The target is an amidohydrolase family protein from Actinomycetes, possibly a single domain of it. Its site combines an exposed strand with neighbouring helices and loops, and the design was a 68-residue minibinder.

Target sequence: MLWDRAQSLDVPLYLHPSNGVDVADVLSGHPELIGPMWSWGIDTSSHVLRLIFGGVFDRFPTAKLLVGHMGEGLPYALWRLDSRWDFHHHHGVELSLGHPSAYLRRNLWVTTGGVCDVPPLRCAIDALGADRVLFATDYPFESIPVATEFLRSARIFEAEREMISHANAEQLLQIDPVPVG

Starting binder: MRFVEIIQLKLRLPDGIFYIVISIKDKKMAKRALKFVDEVLEELGDDIEVDEEDLEEFKEQLREVINS

All structures and outcomes here were computed, and none was confirmed by experiment.

## Candidate 1: position 26

Serine in place of the binder's Asp26 shifted predicted binding strongly in a favorable direction. The aspartate, in a loop, had only grazed target Leu173, Gln174 and Ile175. Serine hydrogen-bonded to the Gln174 backbone and packed against Ile175, while binder Lys28 and Met29 also settled against Gln174. A small, uncharged side chain probably let the two chains approach more closely. The swap was kept.

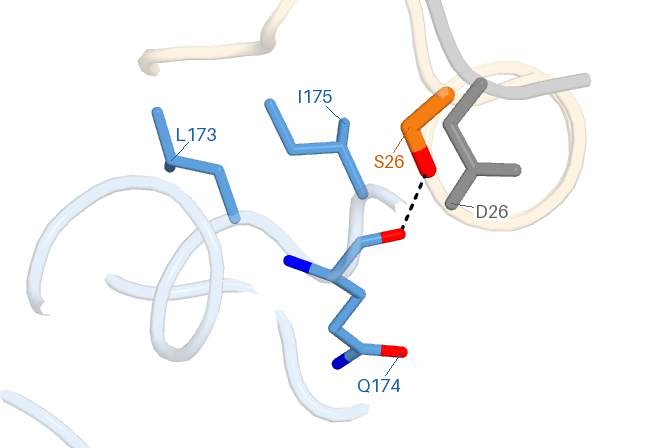
Serine (orange) in place of Asp26 (gray), with target Leu173, Gln174 and Ile175 (blue). In every panel, a dashed line is a polar contact in that particular model; some don't hold up in repeat predictions, and the text doesn't count them.

## Candidate 2: positions 18 and 19

The variant with tryptophan in place of Phe18 and isoleucine in place of Tyr19 was predicted to bind about as well as the best design so far. Phe18, on the binder's second strand, had nestled among target Leu2, Trp3, Leu15 and His47, and Tyr19 had paired backbones with target Tyr14. Now Trp18 paired with target His16, binder Ile20 took over Tyr14, and Ile19 lay against target Leu2 and Leu13. The strand apparently slipped by one residue into a comparable arrangement. Neither swap was kept.

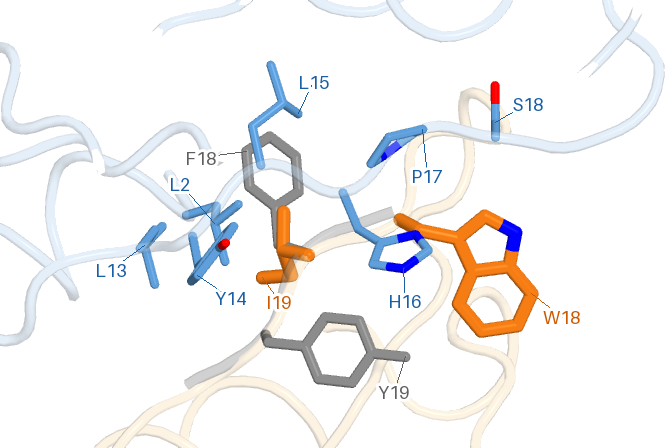
Tryptophan and isoleucine in place of Phe18 and Tyr19, with target Leu2, Leu13, Tyr14, His16 and Ser18.

## Candidate 3: positions 13 and 28

The binder bearing asparagine in place of Leu13 and aspartate in place of Lys28 was predicted to engage the target less tightly than the best design so far. Leu13, on the first strand, had packed against target Leu2, and the helical Lys28 had hydrogen-bonded to target Gln174. Both replacements hardly reached those partners. Either loss could have been responsible, and both swaps were dropped.

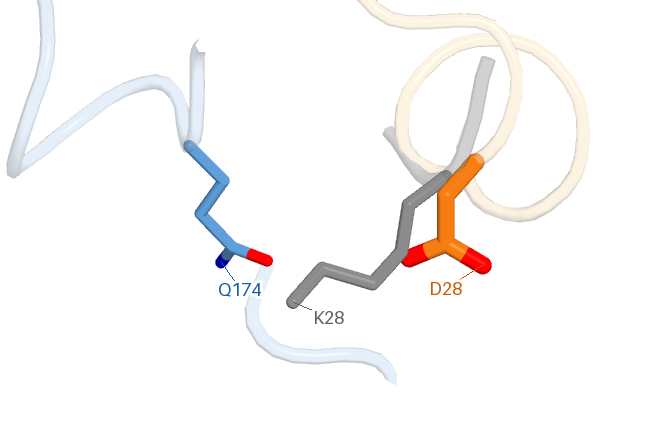
Aspartate in place of Lys28, with target Gln174.

## Candidate 4: positions 18 and 36

According to the structural model, tyrosine in place of Phe18 together with leucine in place of Phe36 increased binding. Tyrosine preserved the ring's packing and added a hydrogen bond to target His47, which binder Asp15 also engaged more fully. On the helix, Leu36 retained target Arg5, Leu9 and Val11 but gave up Leu2, Ala6 and Leu13. The new hydroxyl plausibly helped, though the two effects were not separated. Both swaps joined Ser26 in the best design so far.

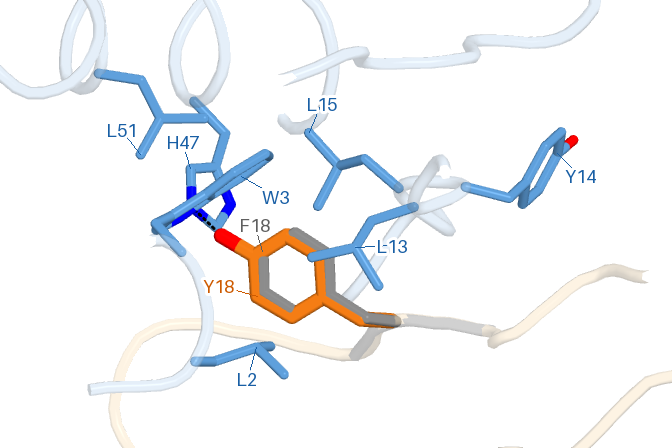
Tyrosine in place of Phe18, with target Leu2, Trp3, Leu15 and His47.

## Candidate 5: positions 1 and 13

Histidine in place of Met1, with tyrosine in place of Leu13, seemed to hurt predicted binding. The binder's terminal methionine had rested on target Leu151, Arg152 and Ser165, whereas histidine only brushed Arg152 and Arg161. Tyr13 still packed against target Leu2. Losing methionine's flexible, nonpolar chain may have been the cost, although binder Asp15 also loosened its hold on target His47. The pair was discarded.

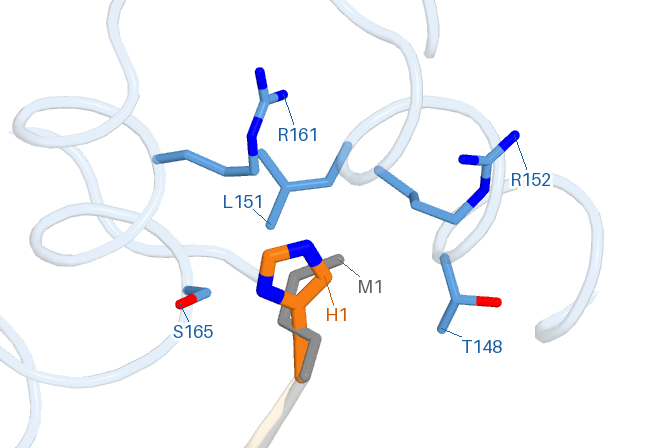
Histidine in place of Met1, with target Leu151, Arg152, Arg161 and Ser165.

## Candidate 6: position 35

Arginine in place of Lys35 came out level with the best design so far in predicted binding. Both side chains leaned from the binder's helix onto target Leu9, presumably through the hydrocarbon stem they share. Lysine stayed.

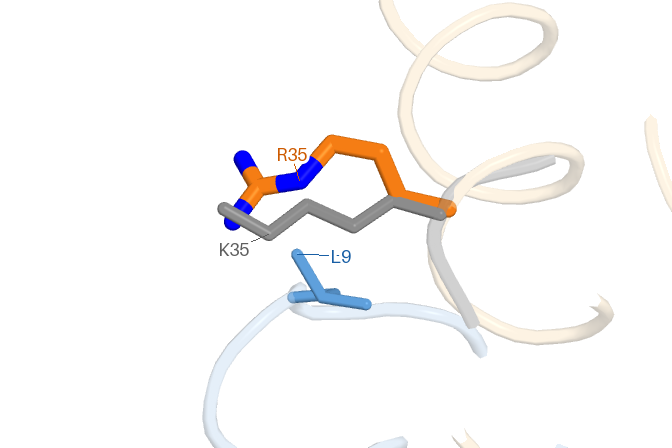
Arginine in place of Lys35, with target Leu9.

## Candidate 7: position 2

Lysine in place of Arg2, when put into the best design so far, left predicted binding where it was. In the binder's terminal loop, lysine maintained the salt bridge to target Glu170 and the packing on His166, but lost a hydrogen bond to His166 and contact with Val178. The positive charge may have mattered more than those details. Arginine was retained.

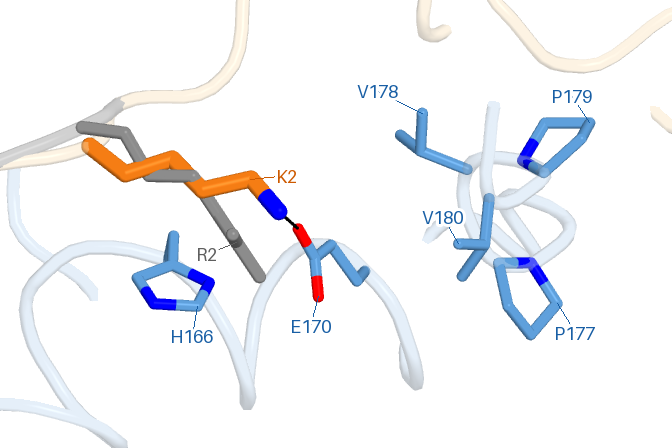
Lysine in place of Arg2, with target His166, Glu170 and Val178.

## Candidate 8: positions 3 and 18

The variant with leucine in place of both Phe3 and Tyr18 was predicted to bind far worse. Phe3 had spanned target Phe135, Thr148 and Ser165, and leucine reached only Phe135. Leu18 left the pocket by target His47 to pair with His16, and the binder shifted position. Both sites may have needed a broad ring, but the loss could not be assigned to either alone. Neither swap was kept.

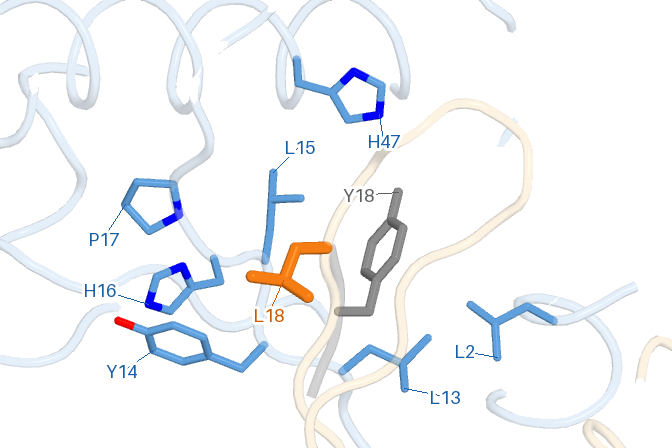
Leucine in place of Tyr18, with target Leu2, Leu15, His16 and His47.

## Candidate 9: position 33

The binder bearing arginine in place of Ala33 was predicted to engage the target far less tightly than the best design so far. Alanine, on the helix, had scarcely met target Val11. Arginine packed against it, but binder Lys28 lost target Gln174 and binder Arg32 lost target Leu9. The long, charged side chain probably wedged the helix away from this nonpolar spot. Alanine stayed.

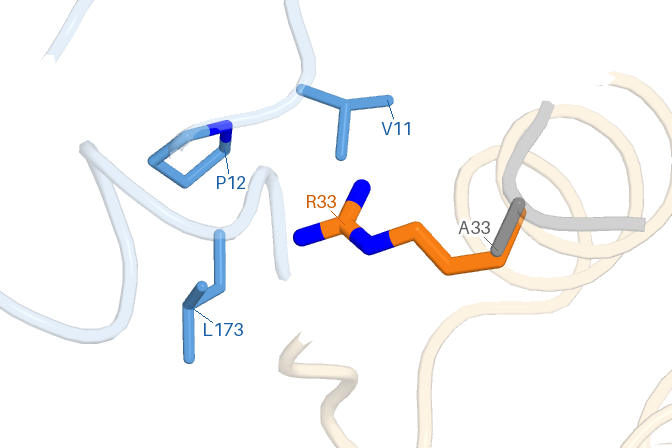
Arginine in place of Ala33, with target Val11, Pro12 and Leu173.

## Candidate 10: position 19

According to the structural model, histidine in place of Tyr19 left binding essentially unaffected. It paired backbones with target Tyr14 and packed on Tyr14 and His16, just as tyrosine had. Strand pairing uses main-chain atoms, which may explain the tolerance. The swap was not adopted.

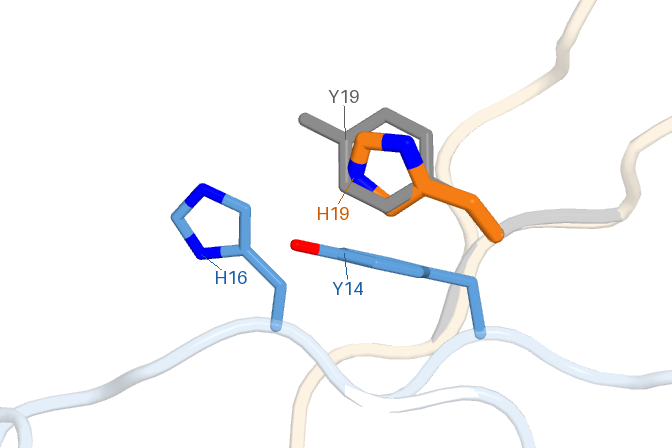
Histidine in place of Tyr19, with target Tyr14 and His16.

## Candidate 11: position 39

Glutamine in place of Glu39 seemed not to matter for predicted binding. A salt bridge from the binder's helix to target Arg5 became simple packing. That bridge may have been dispensable because binder Glu43 also paired with Arg5. Glutamate remained.

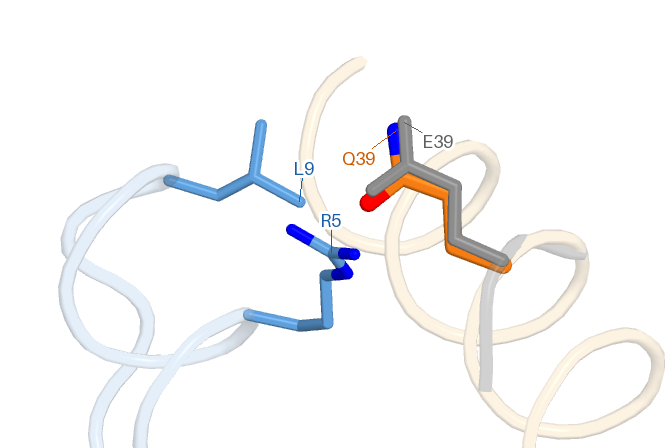
Glutamine in place of Glu39, with target Arg5 and Leu9.

## Candidate 12: position 29

Phenylalanine in place of Met29 fell far below the best design so far in predicted binding. Near the start of the helix, methionine had fitted against target Val11 and Gln174. The ring also reached Pro12 and Leu173, but binder Lys25 lost target Ile175 and binder Lys28 lost Gln174. Its rigid bulk likely displaced these neighbours, and the swap was dropped.

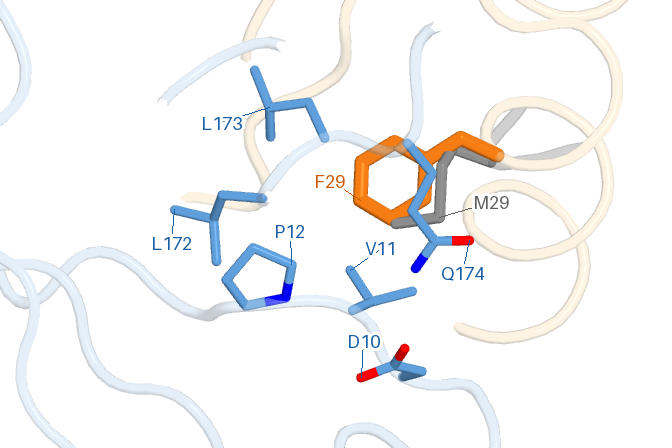
Phenylalanine in place of Met29, with target Val11, Pro12, Leu173 and Gln174.

## Candidate 13: positions 18 and 23

Asparagine in place of Tyr18 and leucine in place of Ser23 shifted predicted binding strongly in an unfavorable direction. Like Leu18 earlier, Asn18 abandoned the pocket and paired with target His16 as the binder moved. Ser23, on the same strand, had sat against target Leu173 and Ile175, while leucine found no lasting partner. The result again suggested a preference for an aromatic residue at 18, though crowding at 23 could have contributed. Both swaps were discarded.

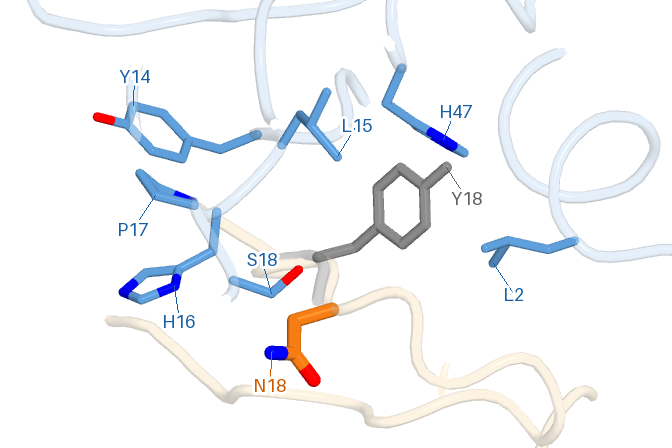
Asparagine in place of Tyr18, with target Leu2, Leu15, His16 and His47.

## Candidate 14: position 6

The variant with methionine in place of Ile6 was predicted to bind about as well as the best design so far. From the binder's first strand, methionine packed against target Leu173, which isoleucine had only skimmed. The added contact apparently offered little, and isoleucine stayed.

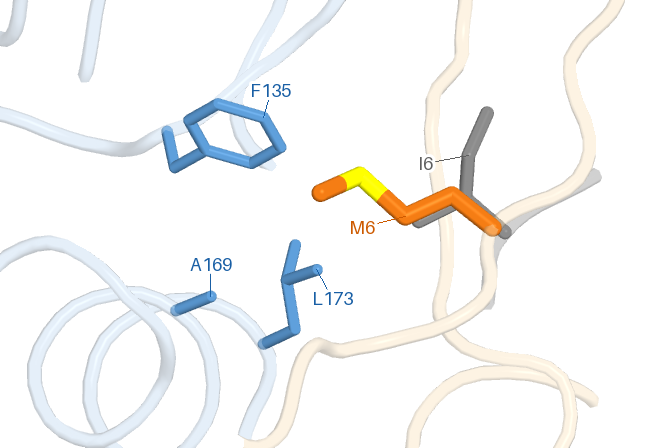
Methionine in place of Ile6, with target Phe135, Ala169 and Leu173.

## Candidate 15: positions 6 and 43

The binder bearing lysine in place of Ile6 and asparagine in place of Glu43 was predicted to engage the target about as tightly as the best design so far. Lysine reached target Leu173 and hydrogen-bonded to the backbone of target Phe135. On the helix, Asn43 merely packed on target Met1, where glutamate had hydrogen-bonded to that residue's backbone and formed a salt bridge with target Arg5. Gains and losses may have cancelled, or all been minor. Neither swap was adopted.

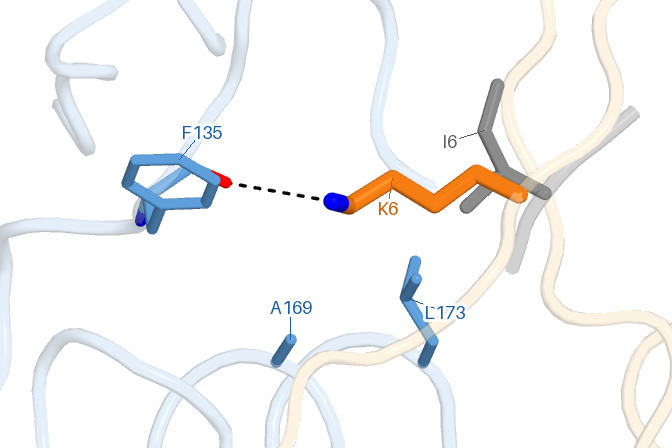
Lysine in place of Ile6, with target Phe135, Ala169 and Leu173.

## Candidate 16: positions 11 and 25

According to the structural model, valine in place of Leu11 with serine in place of Lys25 greatly decreased binding. Valine lost the first strand's faint contact with target Leu2, and serine largely lost the loop lysine's packing on target Ile175. Binder Phe3 also left target Ser165. These modest changes did not explain so large a drop. The pair was dropped.

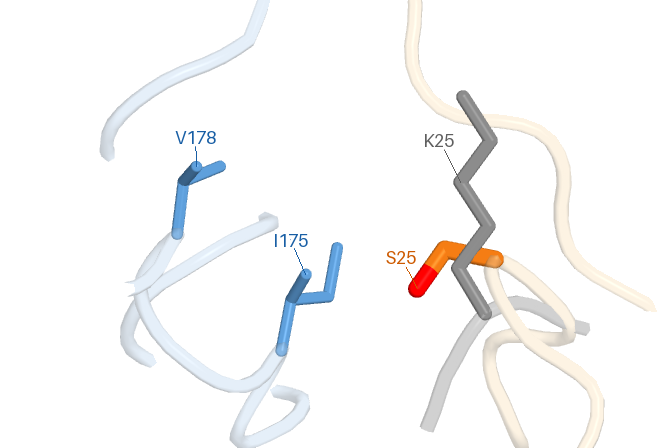
Serine in place of Lys25, with target Ile175 and Val178.

## Candidate 17: positions 2 and 6

Glutamate in place of Arg2, with leucine in place of Ile6, seemed to hurt predicted binding. Glu2 still packed on target His166 and Val178 but lost the His166 hydrogen bond and the salt bridge to target Glu170, now a like charge. Leu6 packed against target Leu173. Since position 6 had tolerated other swaps, charge reversal was the likelier cause. Neither swap was kept.

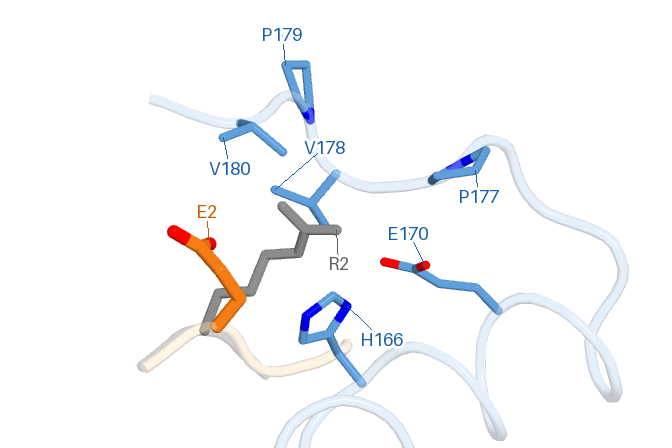
Glutamate in place of Arg2, with target His166, Glu170 and Val178.

## The resulting design

Candidate 4 was the best overall, carrying Tyr18, Ser26 and Leu36. It was predicted to bind far better than the starting design, with a confidently modelled interface.

Final binder: MRFVEIIQLKLRLPDGIYYIVISIKSKKMAKRALKLVDEVLEELGDDIEVDEEDLEEFKEQLREVINS

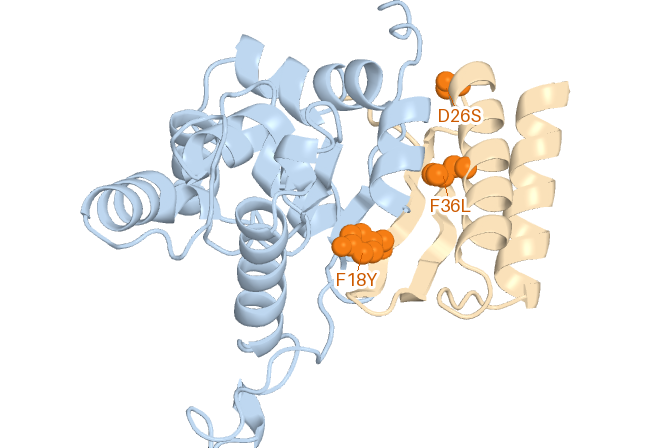
The whole final complex, with the target pale blue, the binder pale orange and the changed side chains as orange spheres.

## What the target wants

The predictions favored a binder strand paired with target Tyr14 and His16, with an aromatic residue at binder position 18. The best design used tyrosine there, packed by target Leu2, Trp3 and Leu15 and hydrogen-bonded to His47, alongside leucine at 36 on the helix.

Near target Val11, Gln174 and Ile175, they favored a close fit: serine at binder position 26, flexible methionine at 29 and small alanine at 33. Aspartate at 26, phenylalanine at 29 and arginine at 33 were the choices to avoid.

Paired swaps gave more tentative support to keeping the binder's nonpolar Met1, Phe3, Leu11 and Leu13, small Ser23, long Lys25 and Lys28, and a positive charge at position 2 facing target Glu170. They also argued against leucine or asparagine at 18. Binder positions 6, 19, 35 and 39 tolerated similar side chains, and extra contacts alone did not reliably improve predicted binding.